# A minibinder against a Potamoivirus chaperonin

The binder covered a set of β-strands on the Potamoivirus chaperonin, together with adjoining loops and part of a helix near the C-terminus. This surface mixed charged, polar and hydrophobic side chains, and the 94-residue minibinder met it with two helices.

Target sequence, possibly one domain of the protein: MLTEQSVIDQITVLEDGQIQVRRANKVLRDGVVIAKEYHRHVVFPGADLSKEDARVQLVGQVLHTPEVVAVYEVAMAPVEKTK

Starting binder: SKIQEESNELIDEILRELAEAHRKSPIENKRMVTEMTLKVVGLSYIKSAKEIIKVLDEIIGIARELMKISSEEVRKILNIIISKLNEIKALYQQ

Structure prediction before any mutation:
């Protein structure tokens, strides 16, 4: 019997608070993994967490404090040219 | 796909090196490092080998531009990243 599993198997937090998420998508036959691939995305400080996996939400809620969000937003703001 | 499975170890290594380059880059350069990261992450959603190769070339281009304004330490990291991107490219070019 073919079944599918999709799980977050890796969460990596960077110094600036970005959360890199790896999802393993597996196909199983009779409980044995016969195919596997990875999908990845990034959750930045200040991003909407409401649709993320519960574990990603927990990490984001703890780490994406107002201070971290403010620092990140300044760091990634478009550079405005002044003369 | 089997190529995607074989490339995954290289992608993990590239993301680790990008995190290091990000940490070691001055704030004005971090945006370019993040742009590379997003393109690398996005590769996992691309099905066409031709489009994957195009994106890989885009990432290499950004890395080369960043090298021109980076410290020697960050340039070494960027060279490792370019080398690994070329390894992935070779998988898709046969």
């Amino acid at each position: 019997m073919l079944t599918e599993q999709s799980v977050i198997d890796q969460i990596t937090v960077l110094e600036d608070g970005q959360i890199q998420v790896r999802r393993a998508n597996k196909v199983l036959r009779d409980g044995v993994v016969i195919a596997k691939e990875y999908h990845r995305h990034v959750v930045f400080p200040g991003a909407d967490l409401s649709k993320e996996d519960a574990r990603v939400q927990l990490v984001g809620q703890v780490l994406h404090t107002p201070e971290v969000v403010a620092v990140y937003e300044v760091a990634m703001a478009p550079v405005e040219k002044t003369k | 796909s089997k190529i995607q499975e074989e490339s995954n170890e290289l992608i993990d290594e590239i993301l680790r090196e990008l995190a290091e380059a990000h940490r070691k880059s001055p704030i004005e350069n971090k945006r370019m490092v993040t742009e590379m990261t997003l393109k690398v992450v996005g590769l996992s959603y691309i099905k066409s080998a031709k489009e994957i190769i195009k994106v890989l070339d885009e990432i290499i281009g950004i890395a080369r531009e960043l090298m021109k304004i980076s410290s020697e330490e960050v340039r070494k990291i960027l060279n490792i990243i370019i080398s690994k991107l070329n390894e992935i490219k070779a998988l898709y070019q046969q």

All structures were computer models, and effects on binding were predicted from them rather than measured. Each step applied one or more substitutions to the baseline, meaning the best design so far.

## The strand face and the neighboring helix

In step 1, T37I ranked far lower than the starting design. Thr37, on binder helix 2, had only grazed target Gln20, and the isoleucine variant could not be placed reliably on the target. So slight a contact did not explain so large a drop.

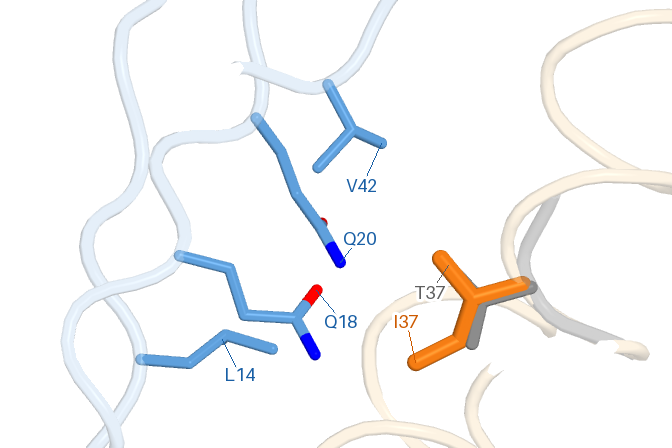
T37I laid onto the earlier pose, with the old side chain in gray, the new one in orange, and target Leu14, Gln18, Gln20 and Val42 in blue. Each close-up shows one of several predicted models, with close polar atoms joined by dashes; the description keeps to bonds found in a majority of the models.

R31I, in step 2, was predicted to destabilize the complex greatly. Arg31 on binder helix 2 had rested against target Met76 and hydrogen-bonded to the backbone of target Ala77. Isoleucine hardly reached Met76, suggesting that arginine's length and hydrogen-bond donors mattered here.

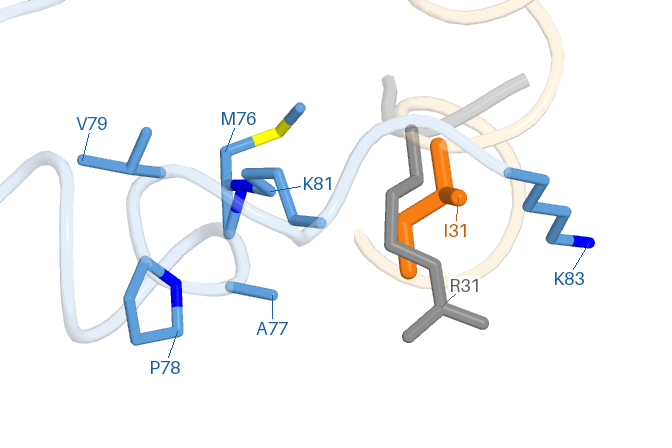
R31I beside target Met76, Ala77, Pro78 and Val79.

With H22F in step 3, computed binding went down sharply. His22 on binder helix 1 had packed against target Asp16 and hydrogen-bonded to it, whereas phenylalanine, which cannot form that bond, lay against target Tyr72. Other contacts shifted too: binder Ile27 gained target Val74, for example, while binder Leu38 lost target Val42. The new packing apparently did not repay the losses.

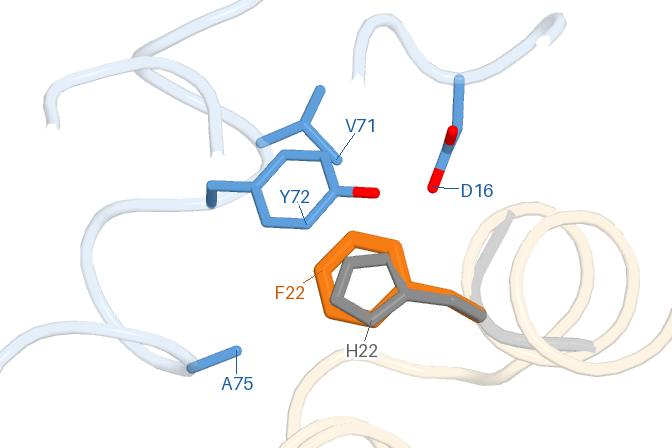
H22F, with the old binder laid onto the new pose, near target Asp16, Val71, Tyr72 and Ala75.

## Target Arg40 and the surrounding surface

Step 4, N8D, scored above the baseline and was carried forward. On binder helix 1, aspartate kept asparagine's packing against target Tyr38 and turned a hydrogen bond with target Arg40 into a salt bridge. The gain probably came from adding a complementary charge with little change in shape.

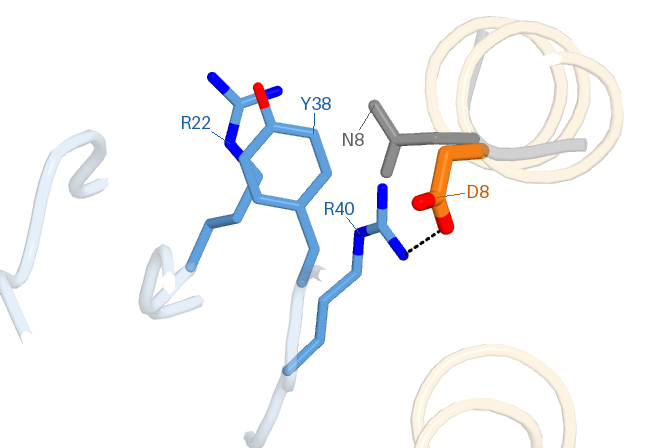
N8D with target Arg22, Tyr38 and Arg40.

Step 5 combined D8Q/L15E/R31L and ranked far lower, leaving no dependable binding pose. In the baseline, binder Asp8 had contacted target Tyr38 and Arg40, binder Leu15 had brushed Arg40, and binder Arg31 had leaned on target Met76. Losing the salt bridge may have contributed, but the three effects could not be separated.

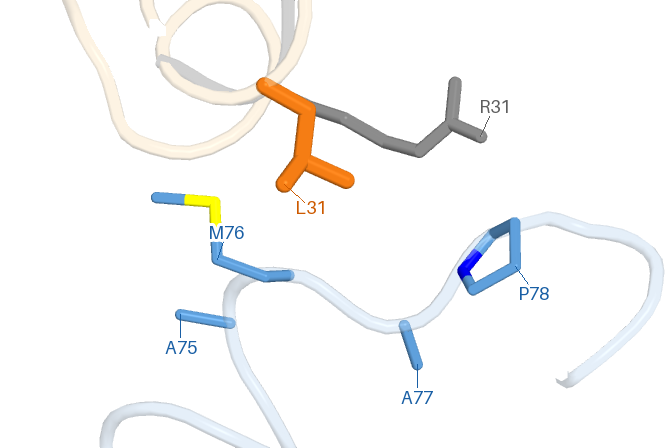
R31L laid onto the earlier pose beside target Ala75, Met76, Ala77 and Pro78.

T34I, in step 6, scored far below the baseline. Thr34 on binder helix 2 had hydrogen-bonded to target Gln18 while touching target Phe44. Isoleucine kept Phe44 and added target Met76 but lost the bond, so the hydroxyl seemed more valuable than extra hydrophobic surface.

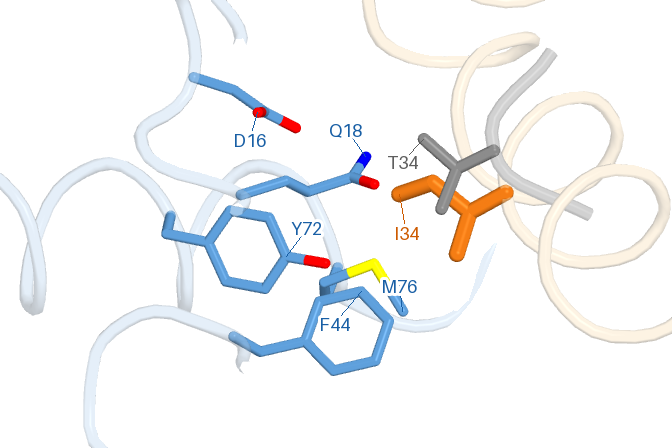
T34I among target Asp16, Gln18, Phe44, Tyr72 and Met76.

In step 7, A19K/E35Q/S44D was predicted to stabilize the complex, and all three substitutions joined the baseline. On binder helix 2, Asp44 retained serine's contact with target His39 and its hydrogen bond to the target Arg40 backbone, and added packing and a salt bridge with that arginine. On helix 1, Lys19 settled against target Leu14, which alanine had scarcely reached. Binder position 35 made no steady contact before or after. The salt bridge was a plausible source of the gain, though this step did not isolate it.

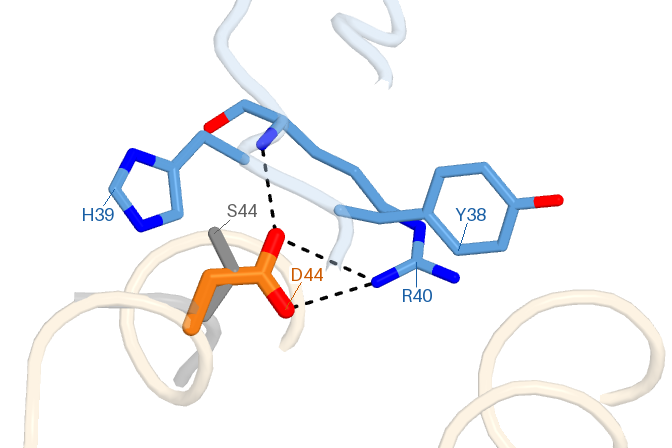
S44D beside target Tyr38, His39 and Arg40.

Computed binding went down with Q4N in step 8. Gln4 on binder helix 1 had lightly touched target Glu37, and the shorter asparagine had no lasting contact. Packing increased elsewhere, including binder Lys19 against target Thr12, so the contacts gave no clear explanation.

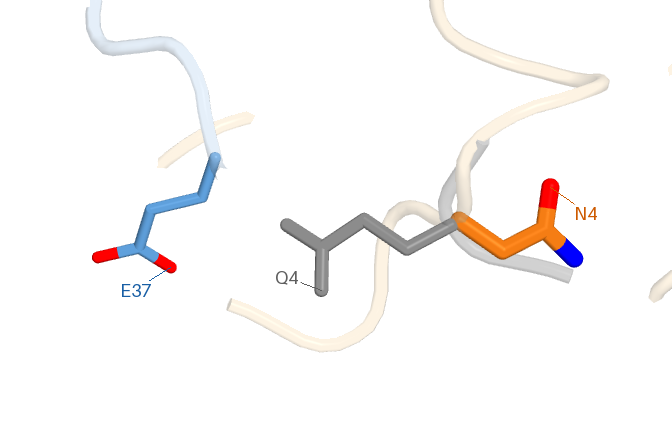
Q4N and target Glu37.

Step 9, D8E, ranked lower. Glutamate preserved the packing against target Tyr38 and the salt bridge to target Arg40, but lost a backbone hydrogen bond with that arginine. With charge unchanged, the extra methylene probably made for a poorer fit.

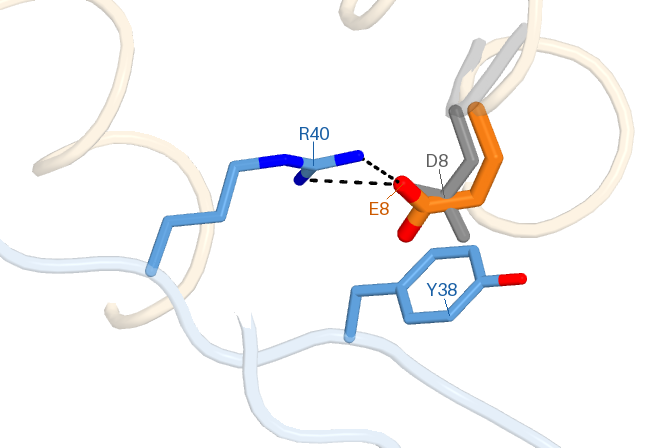
D8E with target Tyr38 and Arg40.

D12P, in step 10, was predicted to destabilize the complex severely. Binder Asp12 had formed salt bridges with target Arg22 and Arg40, and the proline variant had no trustworthy pose. Proline removed the charge and, lacking a backbone NH, may also have distorted helix 1.

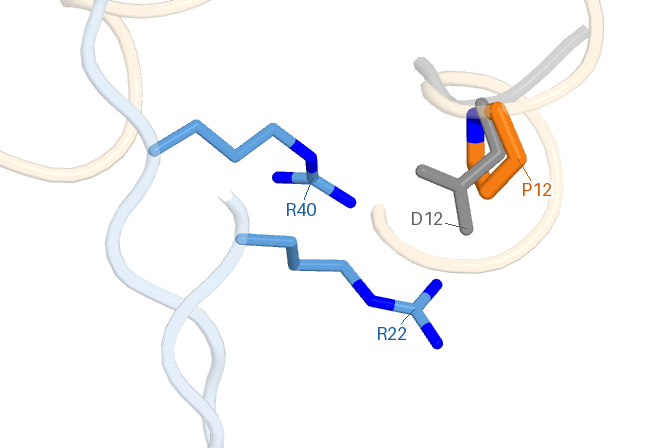
D12P laid onto the earlier pose next to target Arg22 and Arg40.

Step 11 introduced Q35D/D44S/Y45L and scored far below the baseline. Returning binder position 44 to serine removed its salt bridge and packing with target Arg40. Binder Tyr45 had lain against target His39 and hydrogen-bonded to the Arg40 backbone, while leucine held neither contact. Binder position 35 again had no steady partner. The losses at 44 and 45 were the likely causes, in unknown proportion.

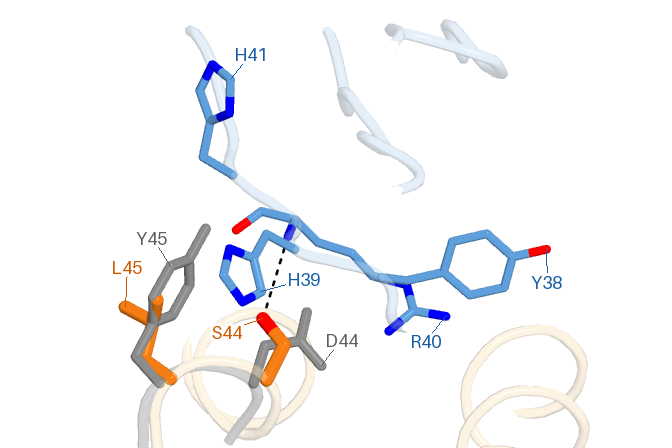
D44S/Y45L beside target Tyr38, His39, Arg40 and His41.

## The strand face around target Leu14, Gln20 and Val42

In step 12, L15F sent computed binding down. Binder Leu15 had only skimmed target Arg40, whereas phenylalanine pressed against both it and target Gln20. Binder Asp8 meanwhile lost its salt bridge and backbone hydrogen bond to Arg40, suggesting that the ring disturbed the polar network around the arginine.

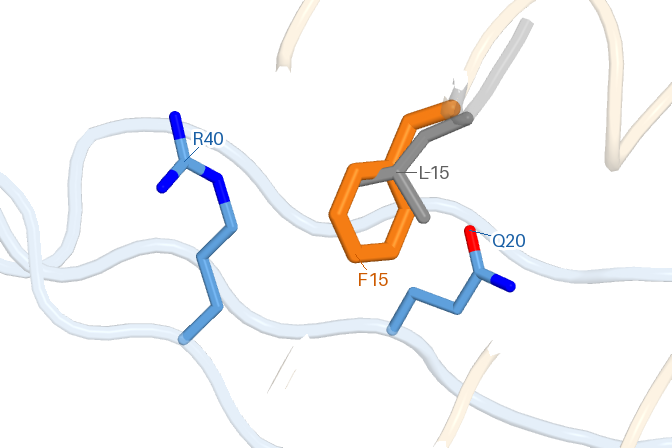
L15F with target Gln20 and Arg40.

K19L, in step 13, ranked about level with the baseline and was not kept. Leucine maintained lysine's contact with target Leu14 and added target Thr12. An aliphatic chain therefore seemed sufficient here, with no evident need for the positive charge.

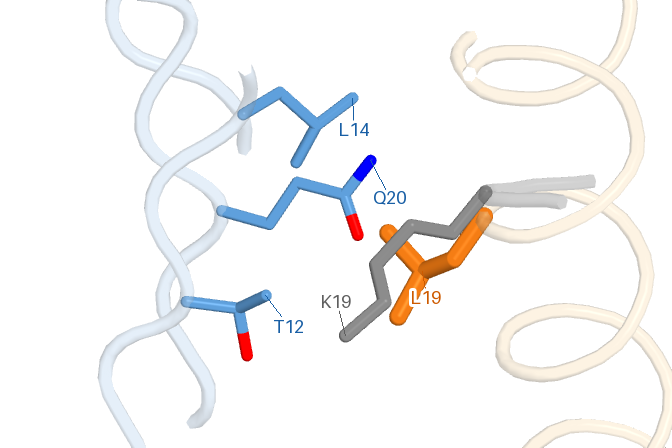
K19L near target Thr12, Leu14 and Gln20.

Step 14 repeated T37I, which now ranked higher and became the baseline. Threonine had made glancing contacts with target Gln18, Gln20 and Val42, and isoleucine extended these to target Leu14. Binder Lys19 also gained packing with target Thr12, and binder Val41 with target Val42, consistent with a snugger hydrophobic fit. The reversal from step 1 implied a dependence on the substitutions adopted in between. Perhaps the added salt bridges steadied the pose, but the contacts did not establish this.

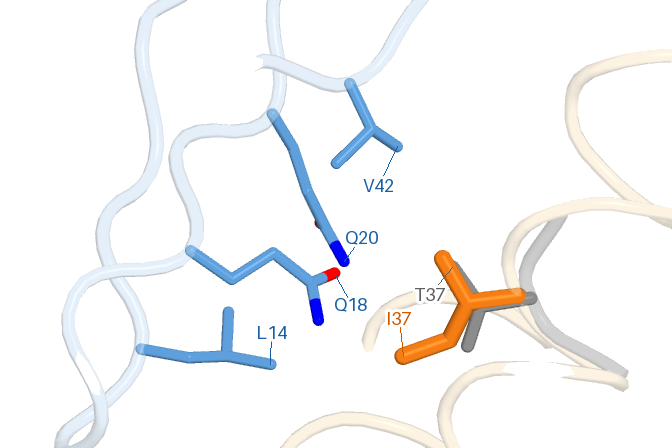
T37I among target Leu14, Gln18, Gln20 and Val42.

V41D, in step 15, was predicted to destabilize the complex. Val41 on binder helix 2 had covered target Arg40 and Val42, while aspartate touched only Arg40 and formed no salt bridge. Binder Asp44 gained contact with target Tyr38, but binder Asp8 lost its backbone hydrogen bond to Arg40, and binder Tyr45 its packing there. Being near an arginine was apparently not enough to make an acid useful.

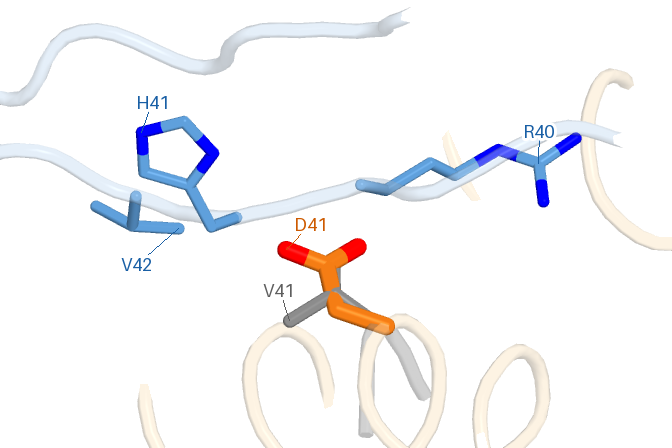
V41D beside target Arg40, His41 and Val42.

With I37E in step 16, computed binding went down steeply. Isoleucine's light contacts with target Leu14, Gln18, Gln20 and Val42 gave way to a model with no reliable placement. A carboxylate was probably costly to desolvate among these uncharged neighbors.

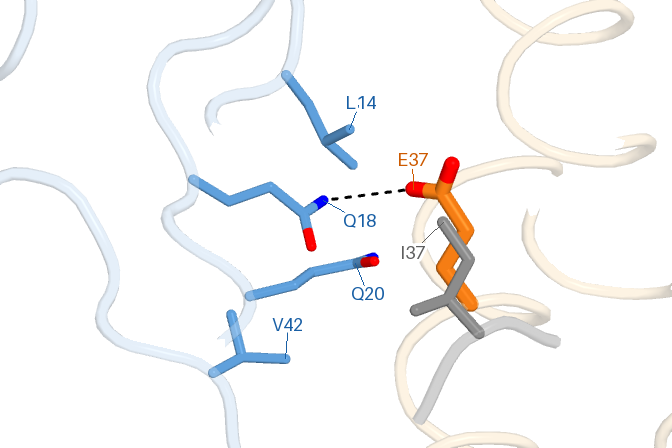
I37E laid onto the earlier pose among target Leu14, Gln18, Gln20 and Val42.

## The whole interface

The best design came from step 14. It carried N8D/A19K/E35Q/T37I/S44D, ranked far higher than the start and had a confidently predicted interface.

Final binder: SKIQEESDELIDEILRELKEAHRKSPIENKRMVTQMILKVVGLDYIKSAKEIIKVLDEIIGIARELMKISSEEVRKILNIIISKLNEIKALYQQ

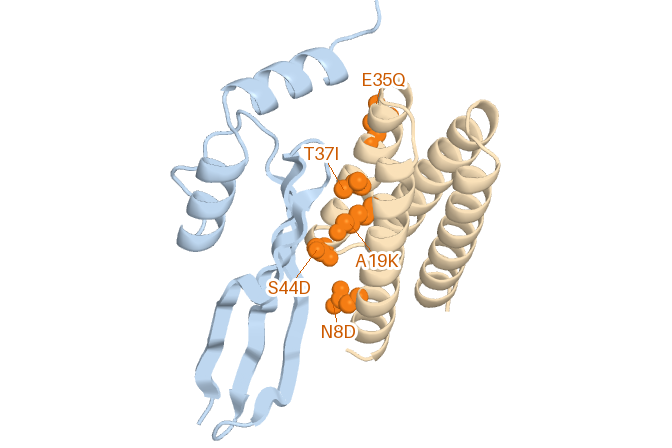
The final complex, with the target in pale blue, the binder in pale orange, and side chains that differ from the start as orange spheres.

The predictions favored a binder organized around target Arg40. Aspartates at binder positions 8, 12 and 44 formed salt bridges to it, binder Ile11 and Val41 packed against it, and binder Tyr45 hydrogen-bonded to its backbone. Farther along, they favored hydrogen-bonding side chains on the binder: His22 for target Asp16, Thr34 for target Gln18, and Arg31 for the backbone of target Met76 and Ala77. Lysine and leucine served about equally at binder position 19, while isoleucine suited position 37 only in the later background.

The predictions disfavored replacing those hydrogen-bonding residues with hydrophobic ones, or placing acids at binder positions 37 and 41. They also went against a shorter amide at 4, a longer acid at 8, proline at 12 and phenylalanine at 15. Added packing generally did not pay when it cost an existing polar contact.